Client: A phenylalanine sits beside an aspartate on one strand of my target, a DUF5629 domain-containing protein from Pseudomonas saxonica.

The target sequence is: MSESNQTLRATLETSDMVVIDGLYAFDFSMDEKGLFIIAMEGRVEKRWNFTAAQIEAAVFNDQLQSWLLNGDAGEHRLVCSNAFTGNNNDEESEVADEA

My starting nanobody is: QVQLVESGGGLVQPGGSLRLSCAASGFSFSNVAMNWYRQVPGQGLEWVTSISTKGKLIYADSVKGRFTVSRDNPKSTVSLQMNSLKPEDTGVYYCMAYDRSQEELFHWGQGTQVTVSS

Predicted starting complex, target first:
Amino acid sequence: MSESNQTLRATLETSDMVVIDGLYAFDFSMDEKGLFIIAMEGRVEKRWNFTAAQIEAAVFNDQLQSWLLNGDAGEHRLVCSNAFTGNNNDEESEVADEA
Amino acid sequence: QVQLVESGGGLVQPGGSLRLSCAASGFSFSNVAMNWYRQVPGQGLEWVTSISTKGKLIYADSVKGRFTVSRDNPKSTVSLQMNSLKPEDTGVYYCMAYDRSQEELFHWGQGTQVTVSS
């Protein structure tokens, strides 16, 4: 049993955002079959798919605070991070008569 | 039809502040996450910040602590307060709506110029 056995899968489960190869993903999803990431390069939509085996093979570089992940098109660098929550919200009351 | 219109850009000295605004129409604003991107000279399009419908606020590392995103759902407006501005913040700032419930997922404004120069 290893306390330093952090995996990319476990990290993604608690992450709000992913940066892939320097591109901020505005969406990603993961299930037992794999990982899907979508981001913009310029105004062109870019998509990445990784298999479960590729996810499990990812290696974390602690110095760069990023994951190295090999896909079908080669190696990719992933940075996983979390959203802020709290006092900068522009909250509204729920409307009671919503159907 | 979806429309996003940015405003509030301008010329400002380093260390100064600007507040950008994005007026939205043509969709259910309160049910859509809103995003700010910028086109920085020499660097391409760069994500700046996002605000979810549930109040999650996400910032690029380069702007954390200096920029604050907010939304006003009754007015269909998202705002970006930019403090402690640096020359590298210079660029065209775009508002973007990402709506998974639509055929067309991405809607962009025309942008507003921000120039940080001494």
């Amino acid at each position: 049993m290893s306390e330093s056995n952090q995996t990319l899968r476990a990290t993604l489960e608690t992450s709000d955002m992913v940066v892939i190869d320097g591109l901020y993903a505005f969406d990603f999803s993961m299930d037992e079959k794999g990982l899907f990431i979508i981001a913009m390069e310029g105004r062109v939509e870019k998509r990445w798919n990784f298999t479960a085996a590729q996810i499990e093979a990812a290696v974390f570089n602690d110095q760069l605070q990023s994951w190295l992940l090999n896909g079908d098109a080669g190696e990719h660098r992933l940075v996983c991070s979390n959203a802020f929550t709290g006092n900068n919200n522009d909250e509204e009351s729920e409307v009671a008569d919503e159907a | 039809q979806v429309q996003l219109v940015e405003s509030g850009g301008g010329l400002v000295q380093p260390g100064g502040s600007l507040r950008l605004s994005c007026a939205a129409s043509g969709f259910s604003f309160s049910n859509v996450a809103m995003n700010w991107y910028r086109q920085v000279p020499g660097q391409g399009l760069e994500w700046v910040t996002s605000i979810s419908t549930k109040g999650k606020l996400i910032y690029a590392d380069s702007v954390k602590g200096r920029f604050t995103v907010s939304r006003d759902n009754p007015k269909s407006t998202v705002s970006l307060q930019m403090n402690s501005l640096k020359p590298e913040d210079t660029g065209v700032y775009y508002c973007m709506a990402y709506d998974r419930s639509q055929e067309e997922l991405f809607h962009w404004g025309q942008g507003t110029q921000v120039t940080v120069s001494s």

Consultant: Every structure and outcome here is predicted, with no binding measurements behind it. Numbering runs sequentially along each chain, without an antibody scheme. Mutations are always in the binder, and each design is compared with the best design so far.

Client: Do L57E in CDR2 and Y98D in CDR3 reduce the binder's hold?

Consultant: Yes, the predicted hold is reduced. Both trade hydrophobic surface for negative charge, which may suit this acidic target poorly. Neither this design nor the start settles into a reliable pose, so contacts cannot explain it.

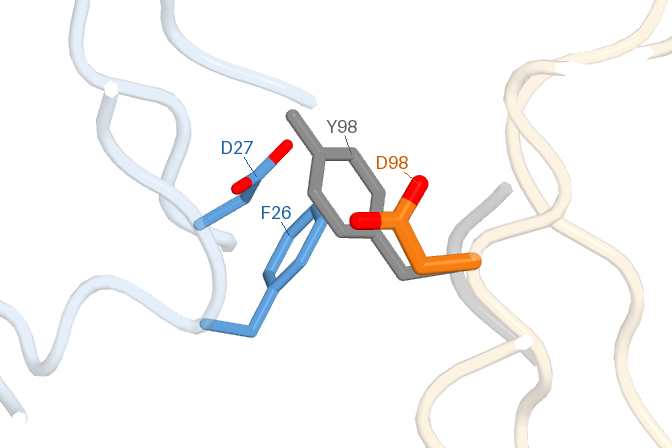
Y98D near target Phe26 and Asp27, with the old side chain gray, the new one orange and target residues blue. In every panel, a dashed line is a polar contact in that particular model; only those that persist from model to model count as bonds in the text.

Client: After I58N in CDR2 and F106Y in CDR3, does binding go down?

Consultant: No, predicted binding rises sharply, and a definite pose appears. Asn58 rests against target Met17 and Ala83. Tyr106 lies on target Phe26, Met40 and Glu45 and hydrogen-bonds to that glutamate, which phenylalanine's side chain cannot do. The credit cannot be divided, and both mutations carry forward.

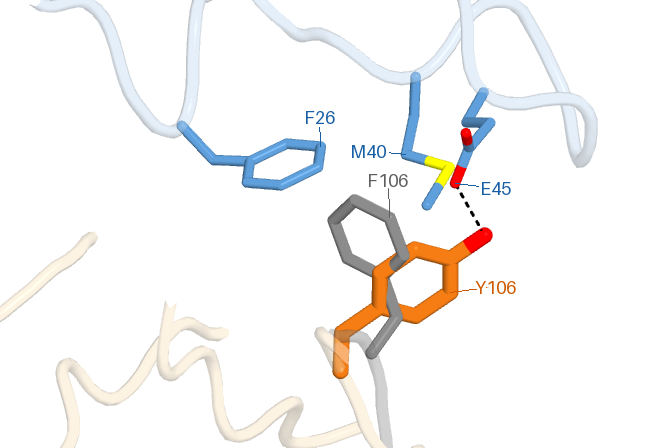
F106Y with target Phe26, Met40 and Glu45.

Client: Do V32F in CDR1, L57A and Q102I in CDR3 weaken or strengthen the grip?

Consultant: They greatly weaken the modelled grip. Positions 32 and 102 make no lasting contact before or after. Leu57 leans on target Thr85, whereas the smaller Ala57 forms a backbone hydrogen bond with target Phe84. The binder shifts, losing Ser50's bond to target Tyr24 and Tyr106's contact with target Met40.

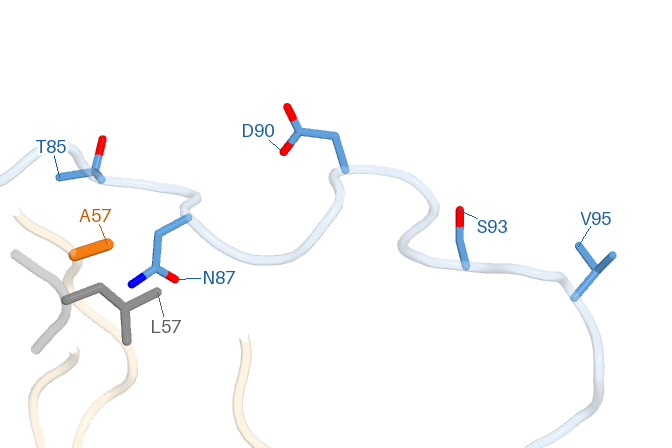
L57A with target Thr85, Asn87 and Val95.

Client: Do Y59D in CDR2 and Y106R reduce the hold?

Consultant: Yes, the predicted hold drops steeply, and no reliable pose remains. Tyr59 only grazes target Phe84, but Tyr106 supplies both ring packing and a hydrogen bond. Arginine might seem suited to target Glu45, yet it probably cannot replace that ring. Either mutation could contribute.

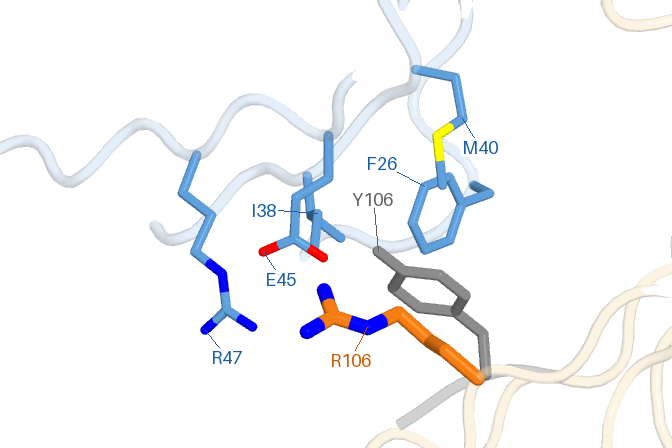
Y106R with target Phe26, Met40 and Glu45.

Client: After G55D in CDR2 and E104G in CDR3, does binding go down?

Consultant: No, computed binding goes up, and both are kept. Position 55 moves from brushing target Val95 to brushing target Phe84, while 104 has no stable contact either way. The pose shifts and sheds contacts with target Arg43, Asp16 and Thr85, so the contacts leave this gain unexplained.

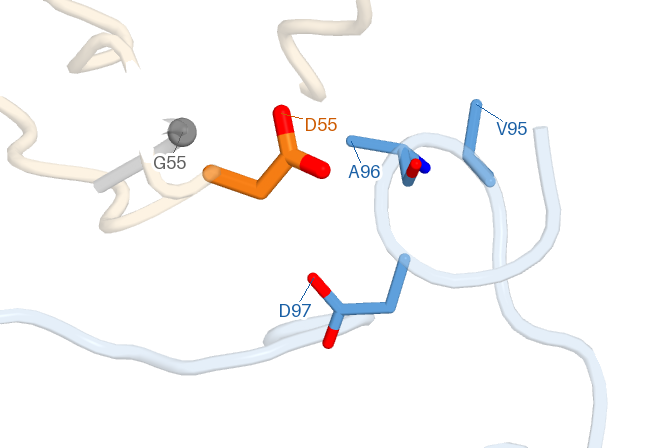
G55D with target Val95, Ala96 and Asp97.

Client: Do D55R, K56Y and Y59I, all in CDR2, weaken or strengthen the grip?

Consultant: They severely weaken the predicted grip, leaving the pose undefined. In the best design so far, Lys56 sits against target Ala83 and Tyr59 against target Phe84, which Asp55 just reaches. Reshaping all three probably spoils the fit to this target loop.

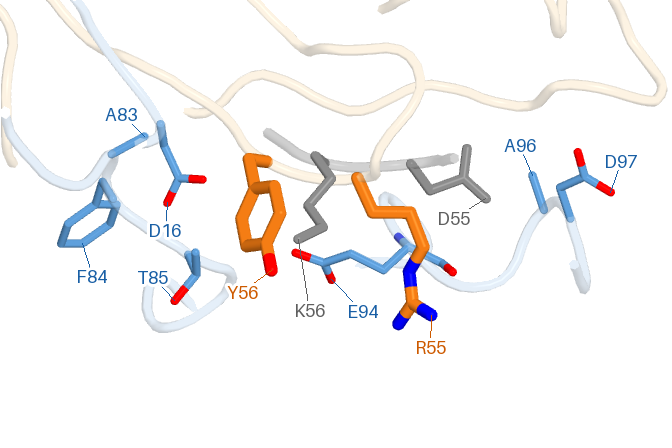
K56Y and D55R with target Asp16, Ala83 and Phe84.

Client: Do Y98R and Y106W reduce the hold?

Consultant: Yes, the modelled hold is far poorer, with no dependable pose. Both tyrosines contact target Phe26, with Tyr98 hydrogen-bonding to target Asp27 and Tyr106 to target Glu45. Arginine lacks the ring, and tryptophan is bulkier and has no hydroxyl, so neither is likely to copy that arrangement.

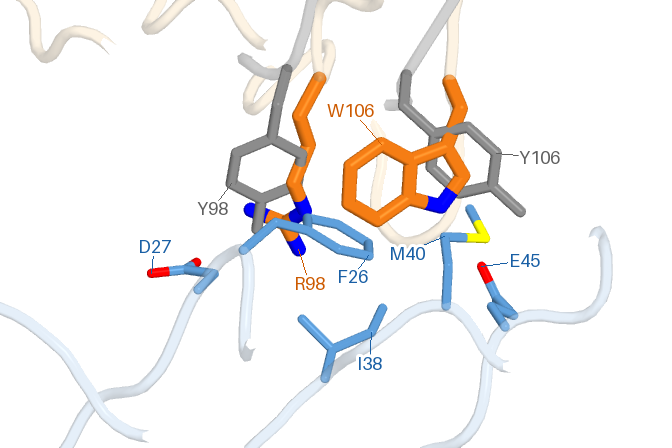
Y106W and Y98R with target Phe26, Asp27 and Glu45.

Client: After N31S in CDR1, with S101R and E103R in CDR3, does binding go down?

Consultant: No, it is predicted to rise, and all three carry forward. None of the old residues has a lasting contact. Among the new ones only Arg103 does, hydrogen-bonding to target Ser29 and lying against target Phe36. Added positive charge may also suit the acidic target. The pose shifts: binder Ala60 and Asp61 replace Ser50 at target Tyr24, and binder Tyr94 loses its bond to target Arg43.

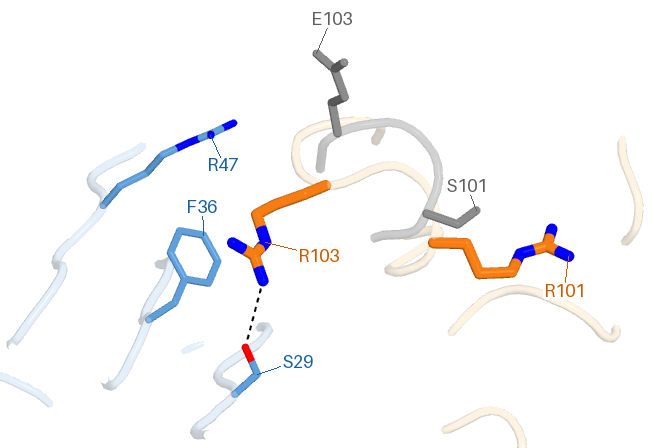
E103R and S101R with target Ser29, Phe36 and Arg47.

Client: Do S28T in CDR1 and Q102S weaken or strengthen the grip?

Consultant: They weaken it in the prediction. Neither position steadily touches the target, before or after, but Arg103 loses target Ser29 and Phe36. Perhaps changing its neighbor alters how CDR3 presents the arginine.

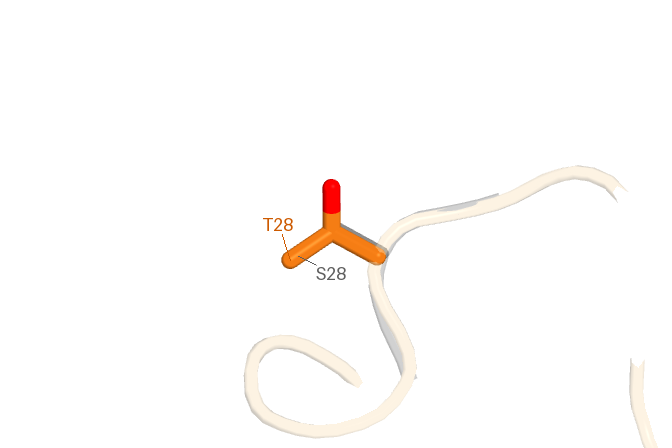
S28T, with no target residue close enough to draw.

Client: Do L57F and Y98R reduce the hold?

Consultant: Yes, the expected hold falls greatly, and the pose becomes uncertain. Leu57 now lies against target Phe84 and pairs with its backbone, while Tyr98 engages target Phe26 and Asp27. Both designs containing Arg98 lack a clear pose, suggesting that charge is no substitute for tyrosine, though neither isolates it.

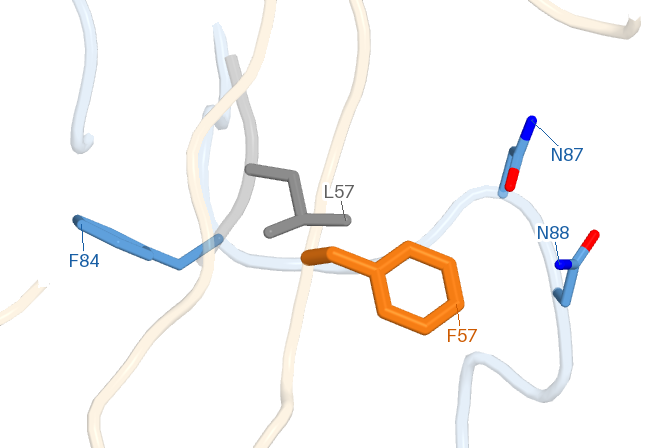
L57F with target Phe84, Asn87 and Asn88.

Client: After K56P, Y59F and Y106K, does binding go down?

Consultant: Yes, predicted binding drops a long way. Pro56 gives up lysine's salt bridge to target Asp16 and takes over Leu57's backbone bond with target Phe84. Position 59 moves from target Phe84 to Asn88, and the shifted binder loses its Ala60 and Asp61 contacts with target Tyr24. Lys106 still contacts target Phe26 and forms a salt bridge with Glu45, apparently without compensating.

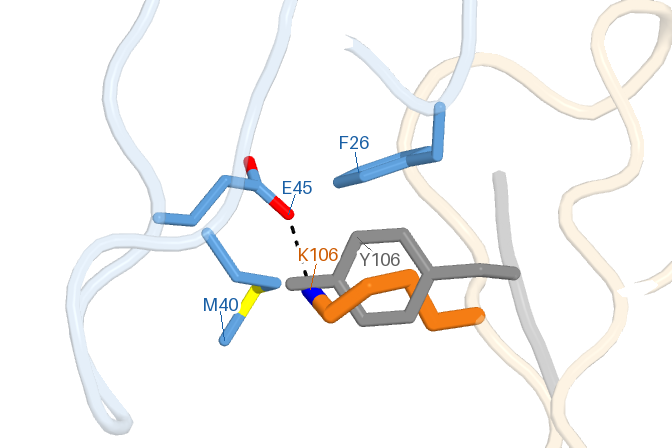
Y106K with target Phe26, Met40 and Glu45.

Client: Do Y59K, Y98Q and Y106D weaken or strengthen the grip?

Consultant: They weaken the computed grip drastically, and no pose stands out. The mutations remove three rings that cover target Phe84 and Phe26. Asp106 would also bring a negative charge toward target Glu45, where tyrosine offers a hydrogen bond.

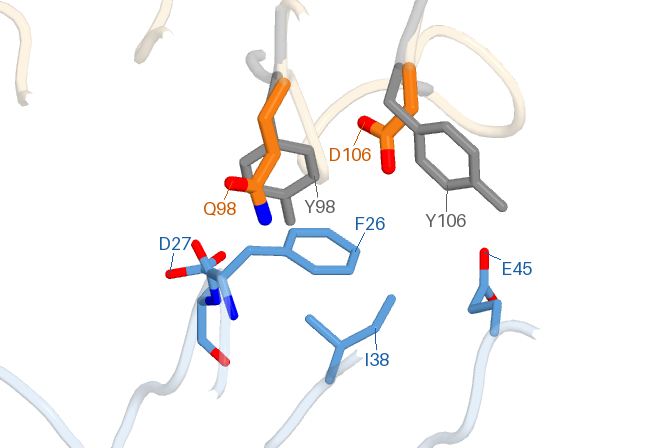
Y98Q and Y106D with target Phe26, Asp27 and Glu45.

Client: Do N58Q, Y59F and Y106H reduce the hold?

Consultant: Yes, the predicted hold is reduced. The longer Gln58 retains target Met17 and Ala83, adding hydrogen bonds to target Tyr24 and the Asp16 backbone. His106 keeps target Phe26 and the bond to Glu45. However, Phe59 leaves target Phe84, and binder Ala60 and Asp61 release target Tyr24. Extra hydrogen bonds need not mean a better design.

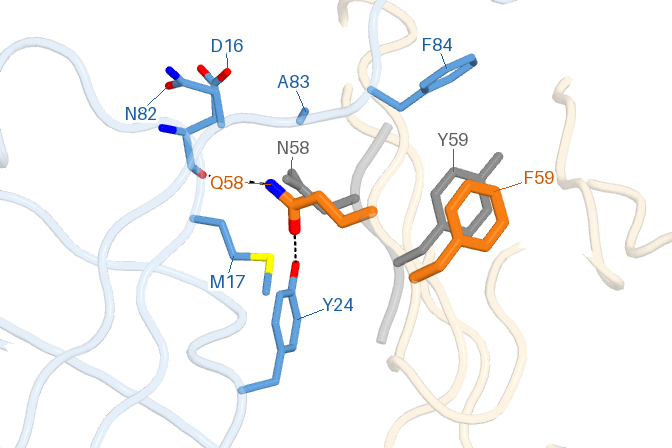
N58Q and Y59F with target Asp16, Met17, Tyr24 and Phe84.

Client: After K56E, L57F and R103Y, does binding go down?

Consultant: Yes, modelled binding falls sharply. Glu56 turns the salt bridge with target Asp16 into a meeting of like charges, and Tyr103 loses arginine's contacts with target Ser29 and Phe36. Phe57 keeps the backbone bond and touches more of the target loop, but the pose shifts, taking binder Tyr59 off target Phe84 and binder Ala60 and Asp61 off target Tyr24.

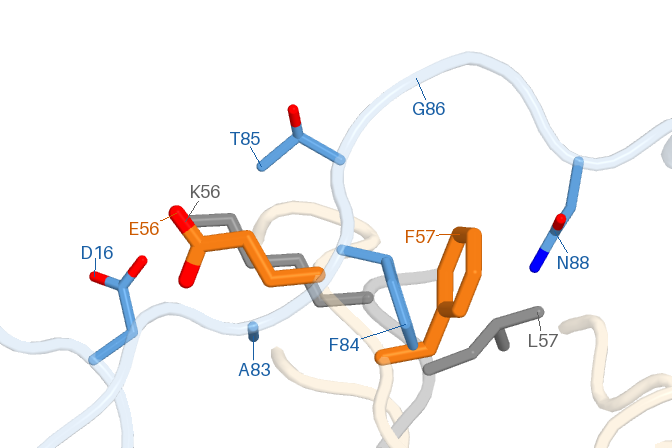
L57F and K56E with target Asp16, Phe84 and Thr85.

Client: Do D55E and Y98F weaken or strengthen the grip?

Consultant: They weaken the predicted grip. Glu55 skims target Phe84 and Thr85, where Asp55 has no stable contact. Phe98 keeps its packing on target Phe26 and Asp27 but loses the hydrogen bond, suggesting that the hydroxyl matters. Arg103 gains a salt bridge to target Asp27, while binder Ala60 and Asp61 again lose target Tyr24.

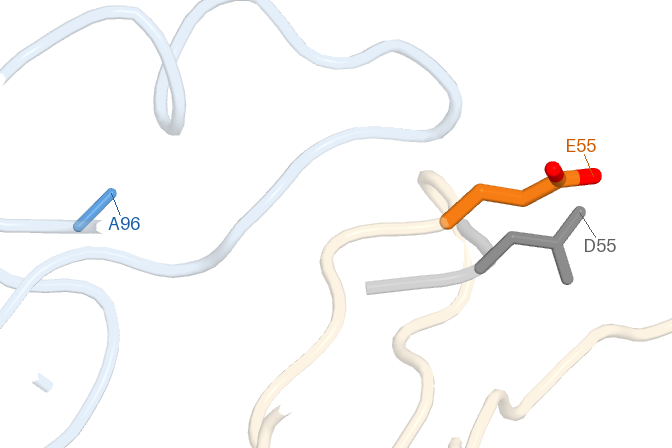
D55E with target Ala96.

Client: Do Y59Q and R103N reduce the hold?

Consultant: Yes, the computed hold is reduced. Neither replacement keeps a steady contact: Gln59 lacks the ring that meets target Phe84, and Asn103 is probably too short for target Ser29 and Phe36. At target Tyr24, binder Ser50 and Asn58 replace Ala60 and Asp61.

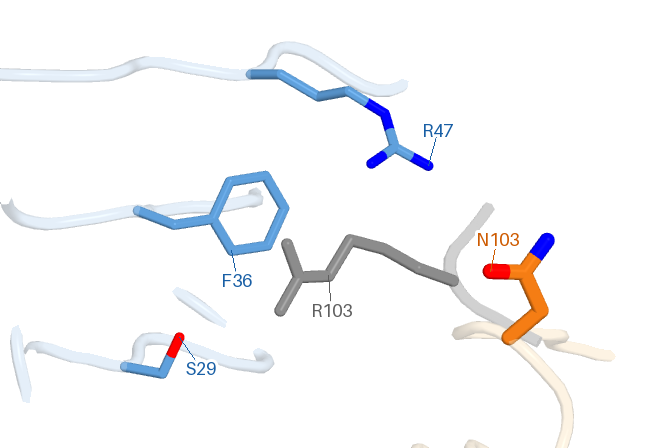
R103N with target Ser29, Phe36 and Arg47.

Client: After D55N, with R100Y and G104A in CDR3, does binding go down?

Consultant: Yes, it is predicted to fall. Arg100 forms a salt bridge with target Asp27 and hydrogen-bonds to the target's Phe28 backbone, whereas Tyr100 merely grazes Asp27. That loss plausibly outweighs Asn55's new backbone bond with target Gly86. Position 104 only brushes target Glu45 and Arg47 either way.

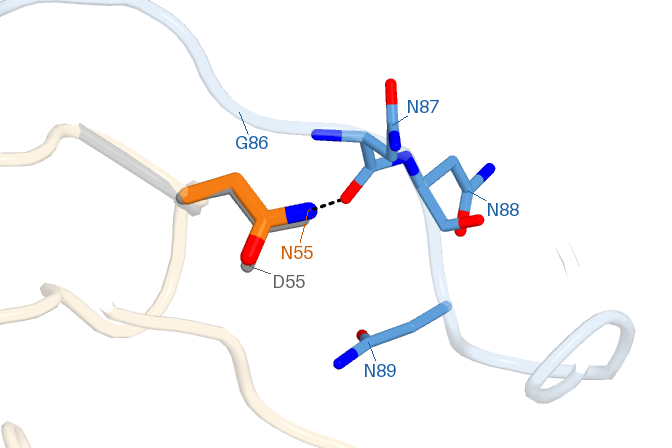
D55N with target Gly86, Asn87 and Asn88.

Client: Do L57V and R103Y weaken or strengthen the grip?

Consultant: They greatly weaken the predicted grip. Val57 preserves leucine's packing and backbone bond with target Phe84. Tyr103 only skims target Asp27 and Ser29, giving up arginine's hydrogen bond and its contact with target Phe36. That makes it the likelier cause, although binder Ala60 and Asp61 also lose target Tyr24.

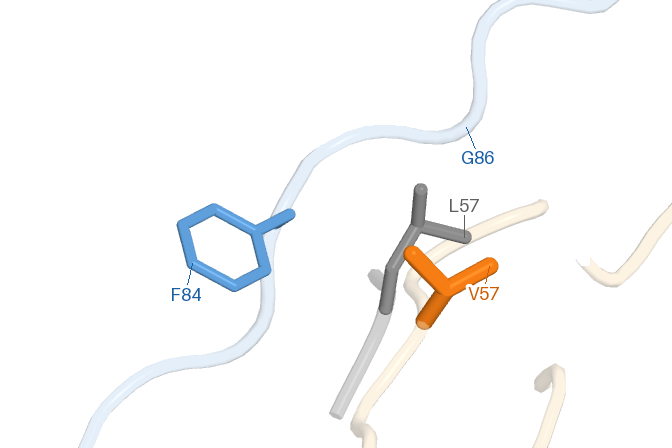
L57V with target Phe84 and Gly86.

Client: Which design is best overall?

Consultant: The one combining N31S, G55D, I58N, S101R, E103R, E104G and F106Y. Its predicted binding is far better than the start's, with a confidently modelled interface.

Its sequence is: QVQLVESGGGLVQPGGSLRLSCAASGFSFSSVAMNWYRQVPGQGLEWVTSISTKDKLNYADSVKGRFTVSRDNPKSTVSLQMNSLKPEDTGVYYCMAYDRRQRGLYHWGQGTQVTVSS

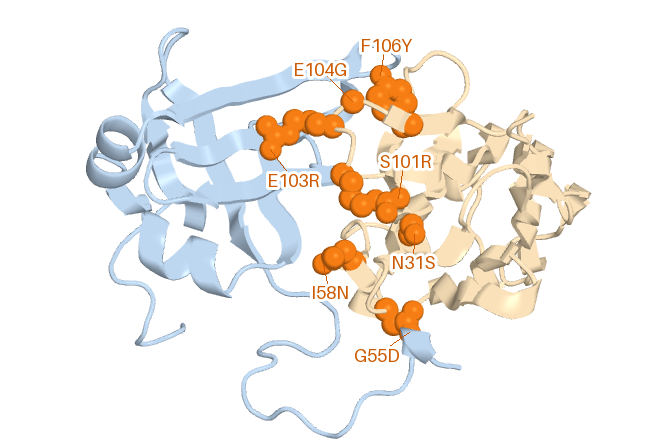
The final complex, with the target pale blue, the binder pale orange and side chains that differ from the start as orange spheres.

Client: What does this target want from a binder?

Consultant: The predictions favor rings paired with hydrogen-bond donors around target Phe26: binder Tyr98 reaching target Asp27, and Tyr106 reaching target Glu45. They also favor long, positive side chains, with Arg100 at target Asp27, Arg103 at target Ser29 and Phe36, and Lys56 at target Asp16.

In CDR2, they favor Leu57 and Tyr59 against target Phe84, and Asn58 against target Met17 and Ala83. The framework contributes too: Tyr37 and Trp108 cover target Met40, while Trp47, Ala60 and Asp61 meet target Tyr24.

Because the mutations come in groups, individual preferences remain inferences. Still, the predictions argue against placing acids beside the target's acids, replacing those three tyrosines, or trading the contacting arginines for neutral side chains.